Substitutions in a nanobody against steroid Delta-isomerase

The target is a steroid Delta-isomerase from Sphingomonadales, and the site on it draws together helices, strands and loops. The binder is a nanobody of 121 residues.

Target sequence: MLTPEYMKQIVDQYLAAINDGDMQAVMTIYADDAAVEDPAGTEPKRGDDILQFYTNAFAGGAKVELTGPVRISEKAAAFPFRAEINQQGGQVLVVEVIDIFEFDADGKVNKMTAHFGPANVTVKGA

Starting nanobody: ELQLVESGGGLVQAGGSLTVSCAASGSTSGILAMGWSRQAPGKERELVAEILYSGSTNYADTVKGRFTISRDNAKNTLYLQMNSLKPEDTAMYYCAAGKLEGYKVGEFNYWGQGTQVTVSG

Folding the sequences together gives this model.
């Protein structure tokens, strides 16, 4: 059953998987036919391209955390988070993003859009 | 589709100043980072400076305090103000840009043809 508590748990699971560097665990939340737009408005990633995207994006490790409450509707969760993504030379890419998960009837995410743009990205360290 | 065109290179005496600029045209939406790299004869290309859309900057240690990068996001134009120039700053200076999707610091997807800066004396 698709409840607010379940959808919040999936968001927490997703962020924990990224923090752990476990991209196979990230893939478990997605339906087989899921579409991922990251950033929103780009060509949707599907199947193994989703795994490749997460593996490449977080290869150096990352810290991700919610920056506000998860917003939940009948079959969607929207959540603000901050990602600190390690780069070469000790630099850290800082991204502030709102992701939207849309859930199917089986409780899998079948569409994800990551809402951010150039204005939401900074770099620190070095 | 994204095109980068540098200008403003030239010959300058040591201790002098020079501004180089880069105009971006074509597919300019979603540019996250712009930067300058340089290549001296017989050396590998090296990052000089980069600036993100937000204004975050990163400089090579060899130019800190002497060079200032800036960008006009509305015009997609990049500038490098070079002060206290030294003979070792002589190089071809390349404008570069990185789009938001898949961006990694210091890695650029698009490159200009370069503008020569020569510091004499």
């Amino acid at each position: 059953m698709l409840t607010p508590e379940y959808m919040k748990q999936i968001v927490d699971q997703y962020l924990a998987a990224i923090n752990d560097g476990d991209m196979q665990a990230v893939m478990t939340i997605y339906a087989d036919d899921a579409a991922v737009e990251d950033p929103a408005g780009t060509e949707p990633k599907r199947g193994d391209d989703i795994l490749q995207f997460y593996t490449n994006a977080f290869a150096g490790g990352a810290k991700v955390e919610l920056t506000g409450p998860v917003r939940i509707s009948e079959k969607a969760a929207a959540f603000p988070f901050r990602a600190e993504i390690n780069q070469q030379g000790g630099q850290v890419l800082v991204v502030e993003v709102i992701d939207i998960f849309e859930f199917d009837a089986d409780g899998k995410v079948n569409k994800m859009t990551a809402h951010f743009g150039p204005a939401n990205v900074t770099v620190k360290g070095a | 589709e994204l095109q980068l065109v540098e200008s403003g290179g030239g010959l300058v005496q040591a201790g002098g100043s020079l501004t180089v600029s880069c105009a971006a045209s074509g597919s300019t939406s979603g540019i996250l980072a712009m930067g300058w790299s340089r290549q001296a004869p017989g050396k590998e290309r090296e990052l000089v400076a980069e600036i993100l859309y937000s204004g975050s900057t990163n400089y090579a240690d060899t130019v800190k305090g002497r060079f200032t990068i800036s960008r006009d996001n509305a015009k997609n134009t990049l500038y490098l103000q070079m002060n206290s120039l030294k003979p070792e700053d002589t190089a071809m200076y390349y404008c570069a840009a990185g789009k938001l999707e898949g961006y990694k610091v210091g890695e650029f997807n698009y490159w200009g043809q370069g503008t020569q800066v020569t510091v004499s004396g």

Numbering runs sequentially along each chain, without an antibody scheme. The target site offers nonpolar residues, including F53, I85, L93, F116, P118, V121 and V123, alongside polar D38, N56, Q87 and Q91. All structures and binding changes here are computed predictions, not measurements. Each mutant is built on and compared with the best design so far, called the template.

We begin with V105R in the binder's CDR3, where the valine rests against target Q87 and forms a backbone hydrogen bond with it. The substitution is predicted to reduce affinity greatly. The mutant cannot be placed reliably on the target, so we can only infer that a long, charged arginine fits poorly where a compact valine sat.

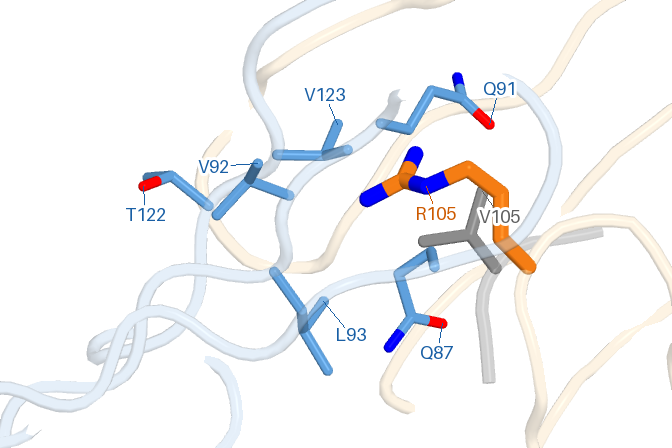
V105R overlaid on the template pose near target Q87, L93 and V123, with the old side chain gray, the new one orange and target residues blue. Dashes in these pictures mark polar contacts in a single prediction; the text goes by what most predictions agree on, which may be fewer bonds.

S54T alters a CDR2 serine that grazes target V121 and T122. This mutant is expected to bind far more loosely than the template, and its position is uncertain. Threonine keeps the hydroxyl, which suggests that the added methyl branch crowds the loop or changes its shape.

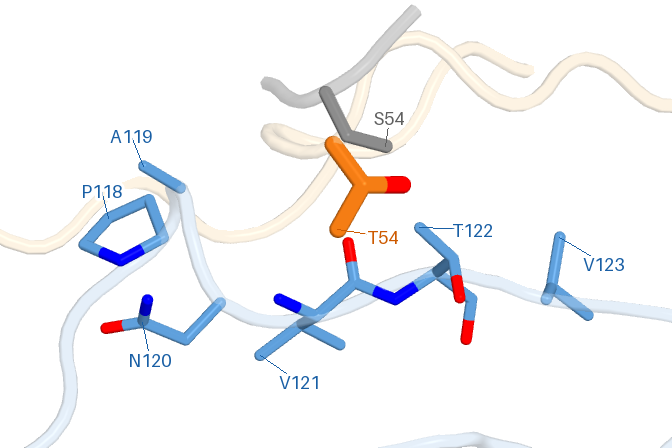
S54T overlaid on the template pose beside target P118 through V123.

N58S+V105R combines a change to CDR2 N58, lightly touching target Q91, with replacement of the valine at target Q87. The pair is modelled as a much weaker binder, with no dependable placement. The arginine alone could account for this, so we learn little about N58S.

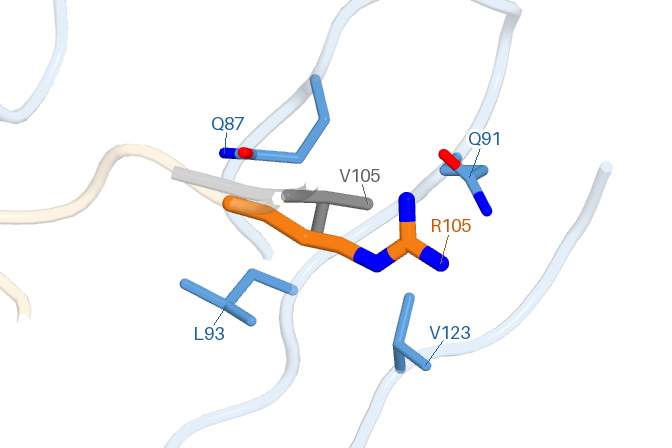
V105R from N58S+V105R, overlaid on the template pose near target Q87 and Q91.

V105R+F108Y replaces that same valine and adds a hydroxyl to CDR3 F108, which has no consistent target contact. Predicted affinity falls sharply, and the complex is poorly defined. Whatever the tyrosine does, it does not appear to offset the arginine.

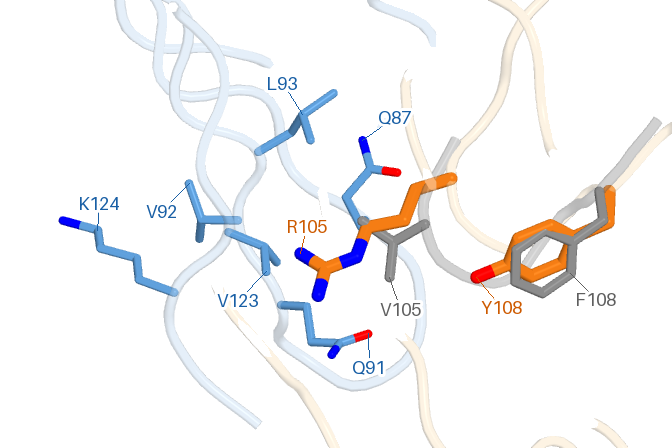
V105R+F108Y overlaid on the template pose near target Q87, L93 and V123.

S54A+S56D changes two CDR2 serines at the rim, S54 beside target V121 and T122, and S56 just reaching target V123. Binding is expected to be looser than the template's. A54 still brushes V121, and D56 brushes V123. These faint contacts do not explain the loss, and the two substitutions cannot be separated here.

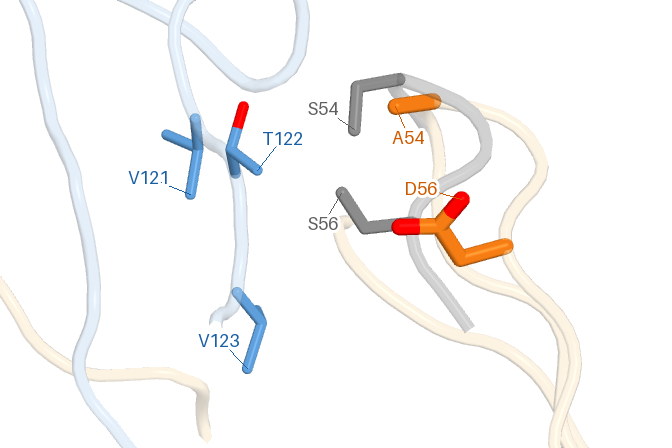
S54A+S56D beside target V121, T122 and V123.

G30R+L100D involves CDR1 G30, which skims target P118, and CDR3 L100, which lies against target F116, G117, P118 and V121. The mutant is a far weaker binder in the prediction, without a settled orientation. Putting a carboxylate on that nonpolar patch is probably costly, although exchanging flexible glycine for arginine may also contribute.

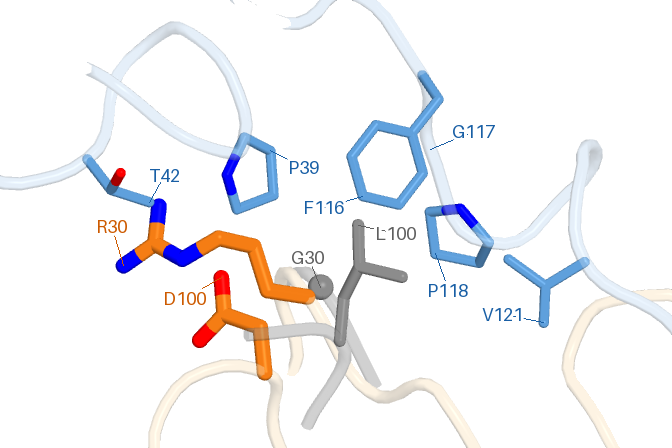
G30R+L100D overlaid on the template pose near target F116, P118 and V121.

S56E+V105R puts charges in place of the serine near target V123 and the valine against target Q87. Computed affinity drops steeply, and no trustworthy arrangement emerges. The result resembles V105R alone, leaving the glutamate's effect unknown.

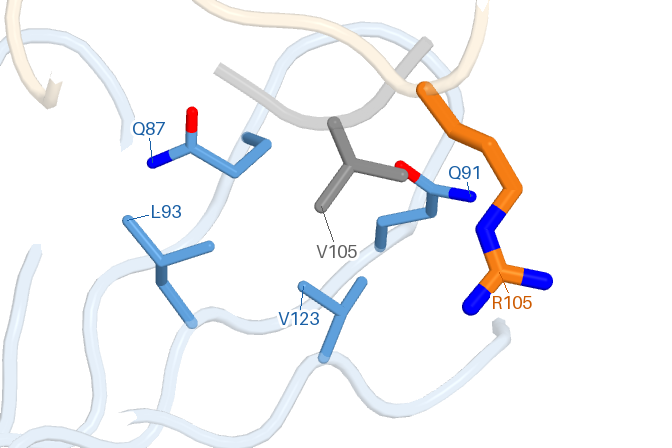
V105R from S56E+V105R, with target Q87, Q91, L93 and V123.

Y53W+L100M changes CDR2 Y53, which leans on target P118 and A119, and the leucine that also meets P118. We expect much looser binding, and the new contacts cannot be assigned. Both replacements are largely hydrophobic, so shape may matter here as well as polarity, though either could be responsible.

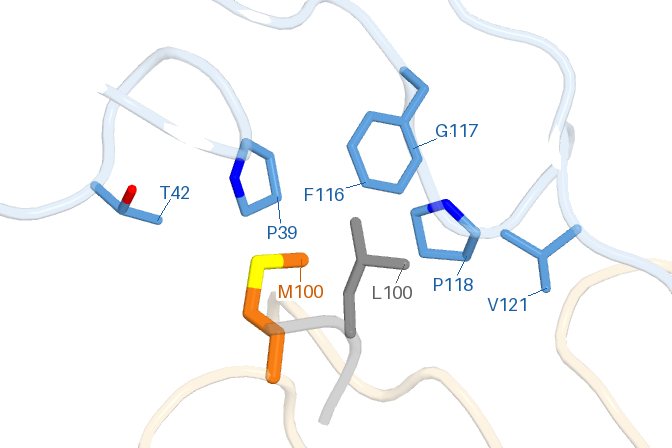
L100M from Y53W+L100M, overlaid on the template pose near target F116, P118 and V121.

Y103N removes a CDR3 aromatic ring that makes only glancing contact with target L93 in this template. The mutant is predicted to be a much weaker binder and has no well-defined placement. So small a contact does not explain so large a loss. The ring may support the loop, or do more at the interface than this structure shows.

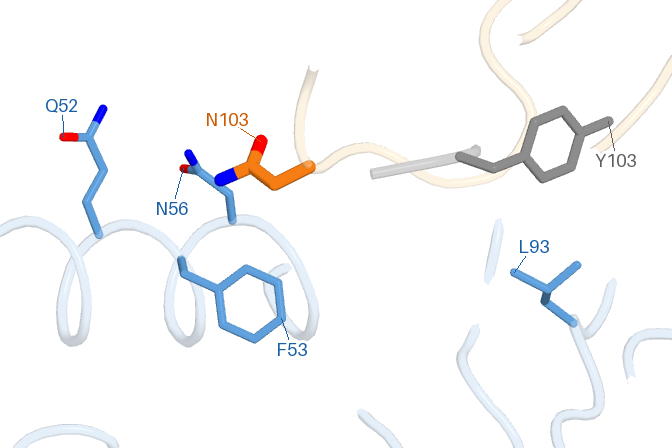
Y103N overlaid on the template pose near target F53, N56 and L93.

S54D returns to the serine bordering target V121 and T122. It lowers predicted affinity, less severely than threonine does, and again leaves the pose uncertain. Since both a branched and a charged replacement lose ground, the loop may depend on serine's particular size and hydrogen bonding.

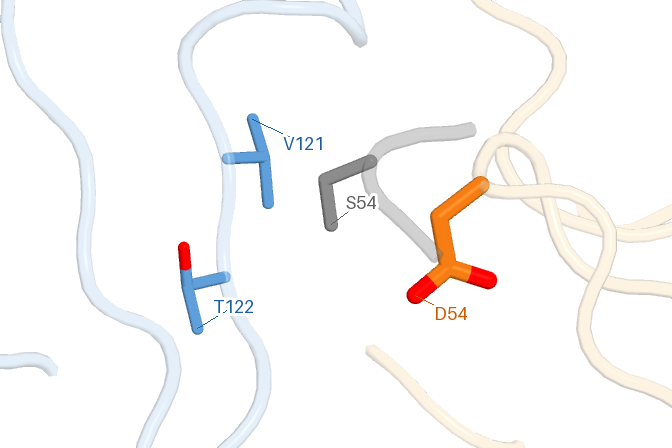
S54D beside target V121 and T122.

Y53P exchanges the tyrosine on target P118 and A119 for proline. Its predicted binding is about indistinguishable from the template's, and the template is kept. The nanobody shifts, bringing P53 against target Q91 and V123 and binder L100 against target L93. Meanwhile binder L32 leaves target P118 and V121, and binder L52 leaves V123. The gains and losses seem to balance.

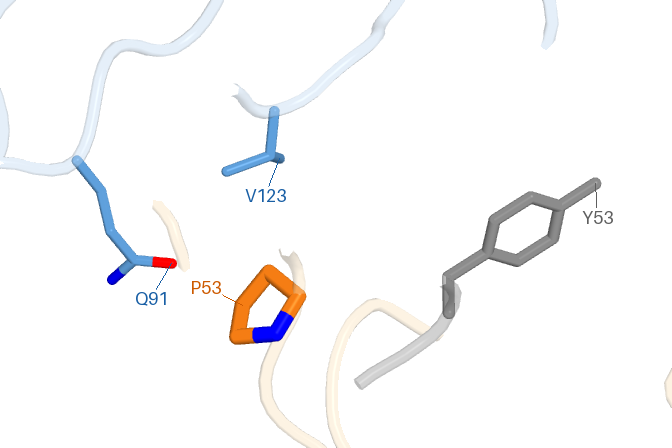
Y53P near target Q91 and V123, with the template overlaid on the mutant's pose.

L52Y replaces a CDR2 leucine that sits against target V123. The mutant is modelled as a stronger binder and becomes the template. Y52 keeps the V123 contact and adds a hydrogen bond to target Q91, while binder L100 now reaches target L93. Tyrosine plausibly suits this mixed surface because its ring covers the valine while its hydroxyl reaches a polar neighbour.

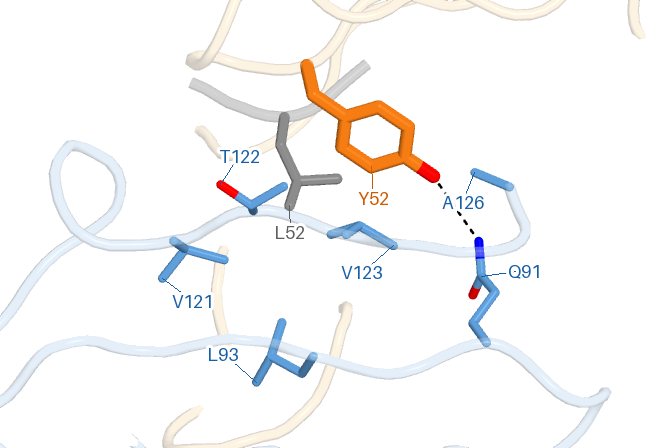
L52Y among target Q91, L93, V121 and V123.

L100V+V105Q shortens the leucine spanning target L93, F116, G117, P118 and V121, and replaces the valine now touching target Q87 and V123. The pair greatly reduces predicted affinity. The nanobody adopts a different pose, in which V100 retains only V121 and Q105 has no lasting contact. Lost reach at 100 and added polarity at 105 are both plausible causes.

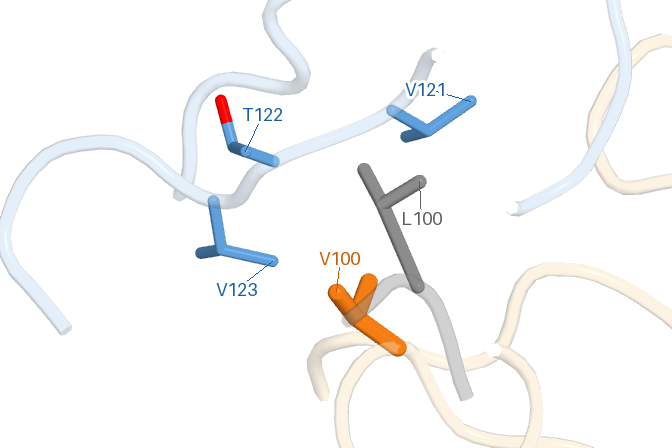
L100V from L100V+V105Q near target V121 through V123, with the template overlaid on the mutant's pose.

S54N+G102D enlarges the serine that grazes target V121 and a CDR3 glycine that just meets target P39 and F116. Binding is expected to be far looser, and no reliable pose is found. Asparagine may disturb position 54 as other replacements seem to, or aspartate may restrict a turn that needs glycine.

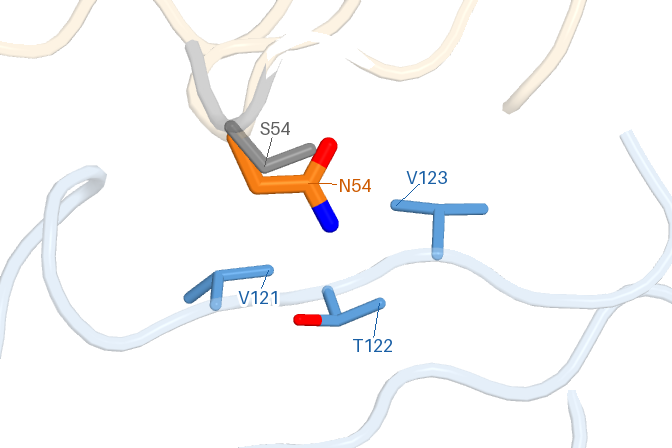
S54N from S54N+G102D, overlaid on the template pose near target V121 through V123.

S56D+F108Y alters two residues that have no persistent target contact in this template. The mutant is predicted to be a stronger binder and becomes the template, carrying L52Y with it. D56 lightly touches target T122, and Y108 still has no steady partner on the target, so their contacts do not explain the gain. Neither can be credited alone. Notice that each appeared earlier in a losing pair, which shows how little a pair tells us about its members.

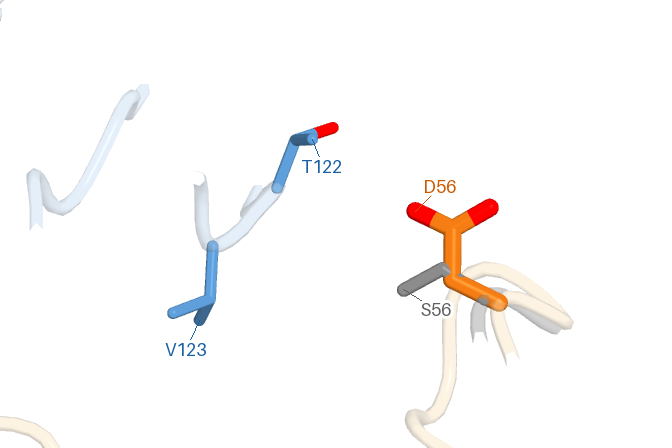
S56D from S56D+F108Y, beside target T122 and V123.

S54A+V105R changes the serine near target V121 and the valine against target Q87 and V123. It is computed to be a much weaker binder, with an unresolved placement. This matches every other mutant containing R105, although the alanine may add to the loss.

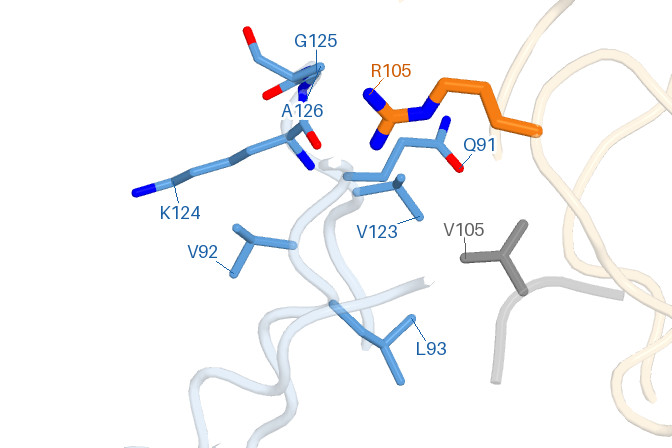
V105R from S54A+V105R, overlaid on the template pose near target Q91, L93 and V123.

Y53M+Y103K replaces two tyrosines. Binder Y53 lies on target P118 and A119. Binder Y103, in this template, nestles against target D38, F53, A57, I85 and F116, with a hydrogen bond to D38 and a backbone hydrogen bond to target Q87. Predicted affinity falls greatly. M53 preserves the contacts of Y53. K103 forms a salt bridge with D38 and keeps I85, F116 and the Q87 bond, but loses target F53 and A57. The salt bridge probably cannot repay the cost of burying a charge and losing the ring, though methionine may share the blame.

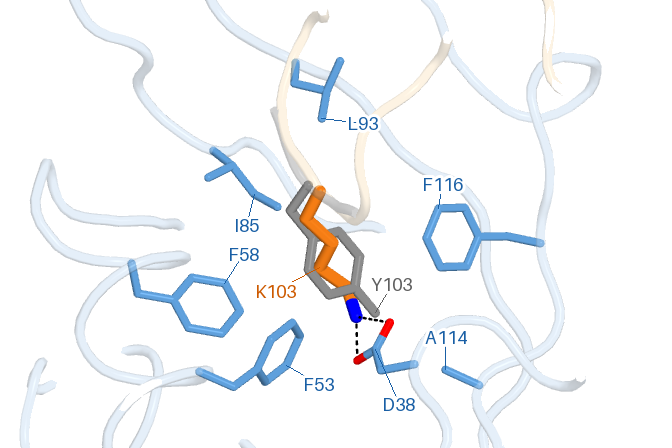
Y103K from Y53M+Y103K, among target D38, F53, I85 and F116.

The best design overall is L52Y+S56D+F108Y. It is predicted to bind far better than the starting nanobody, with moderate confidence in the modelled interface.

Final nanobody: ELQLVESGGGLVQAGGSLTVSCAASGSTSGILAMGWSRQAPGKERELVAEIYYSGDTNYADTVKGRFTISRDNAKNTLYLQMNSLKPEDTAMYYCAAGKLEGYKVGEYNYWGQGTQVTVSG

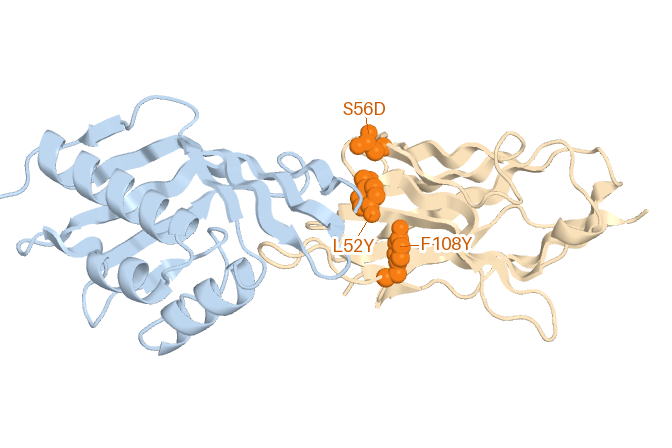
The whole final complex, with the target pale blue, the binder pale orange and the L52Y, S56D and F108Y side chains as orange spheres.

Against this target, the predictions favor an interface carried mainly by CDR3. They favor leucine at binder position 100 across the nonpolar patch around target F116 and P118, tyrosine at 103 to combine ring packing with a hydrogen bond to target D38, and compact valine at 105 against target Q87 and V123. Binder K104 bonds to the backbone of target N56, and binder L32 covers target P118 and V121, though neither is varied here.

In CDR2 they favor tyrosine at 52 against target V123, although its hydrogen bond to target Q91 is not seen in the final complex. Tyrosine suits 53, where proline does about as well in a shifted pose, and serine suits 54. Binder D56 and Y108 are favored as a pair. The clearest things to avoid are arginine at 105, replacement of S54 and loss of the ring at 103. Replacing L100 also looks unfavorable, although that evidence comes only from paired substitutions.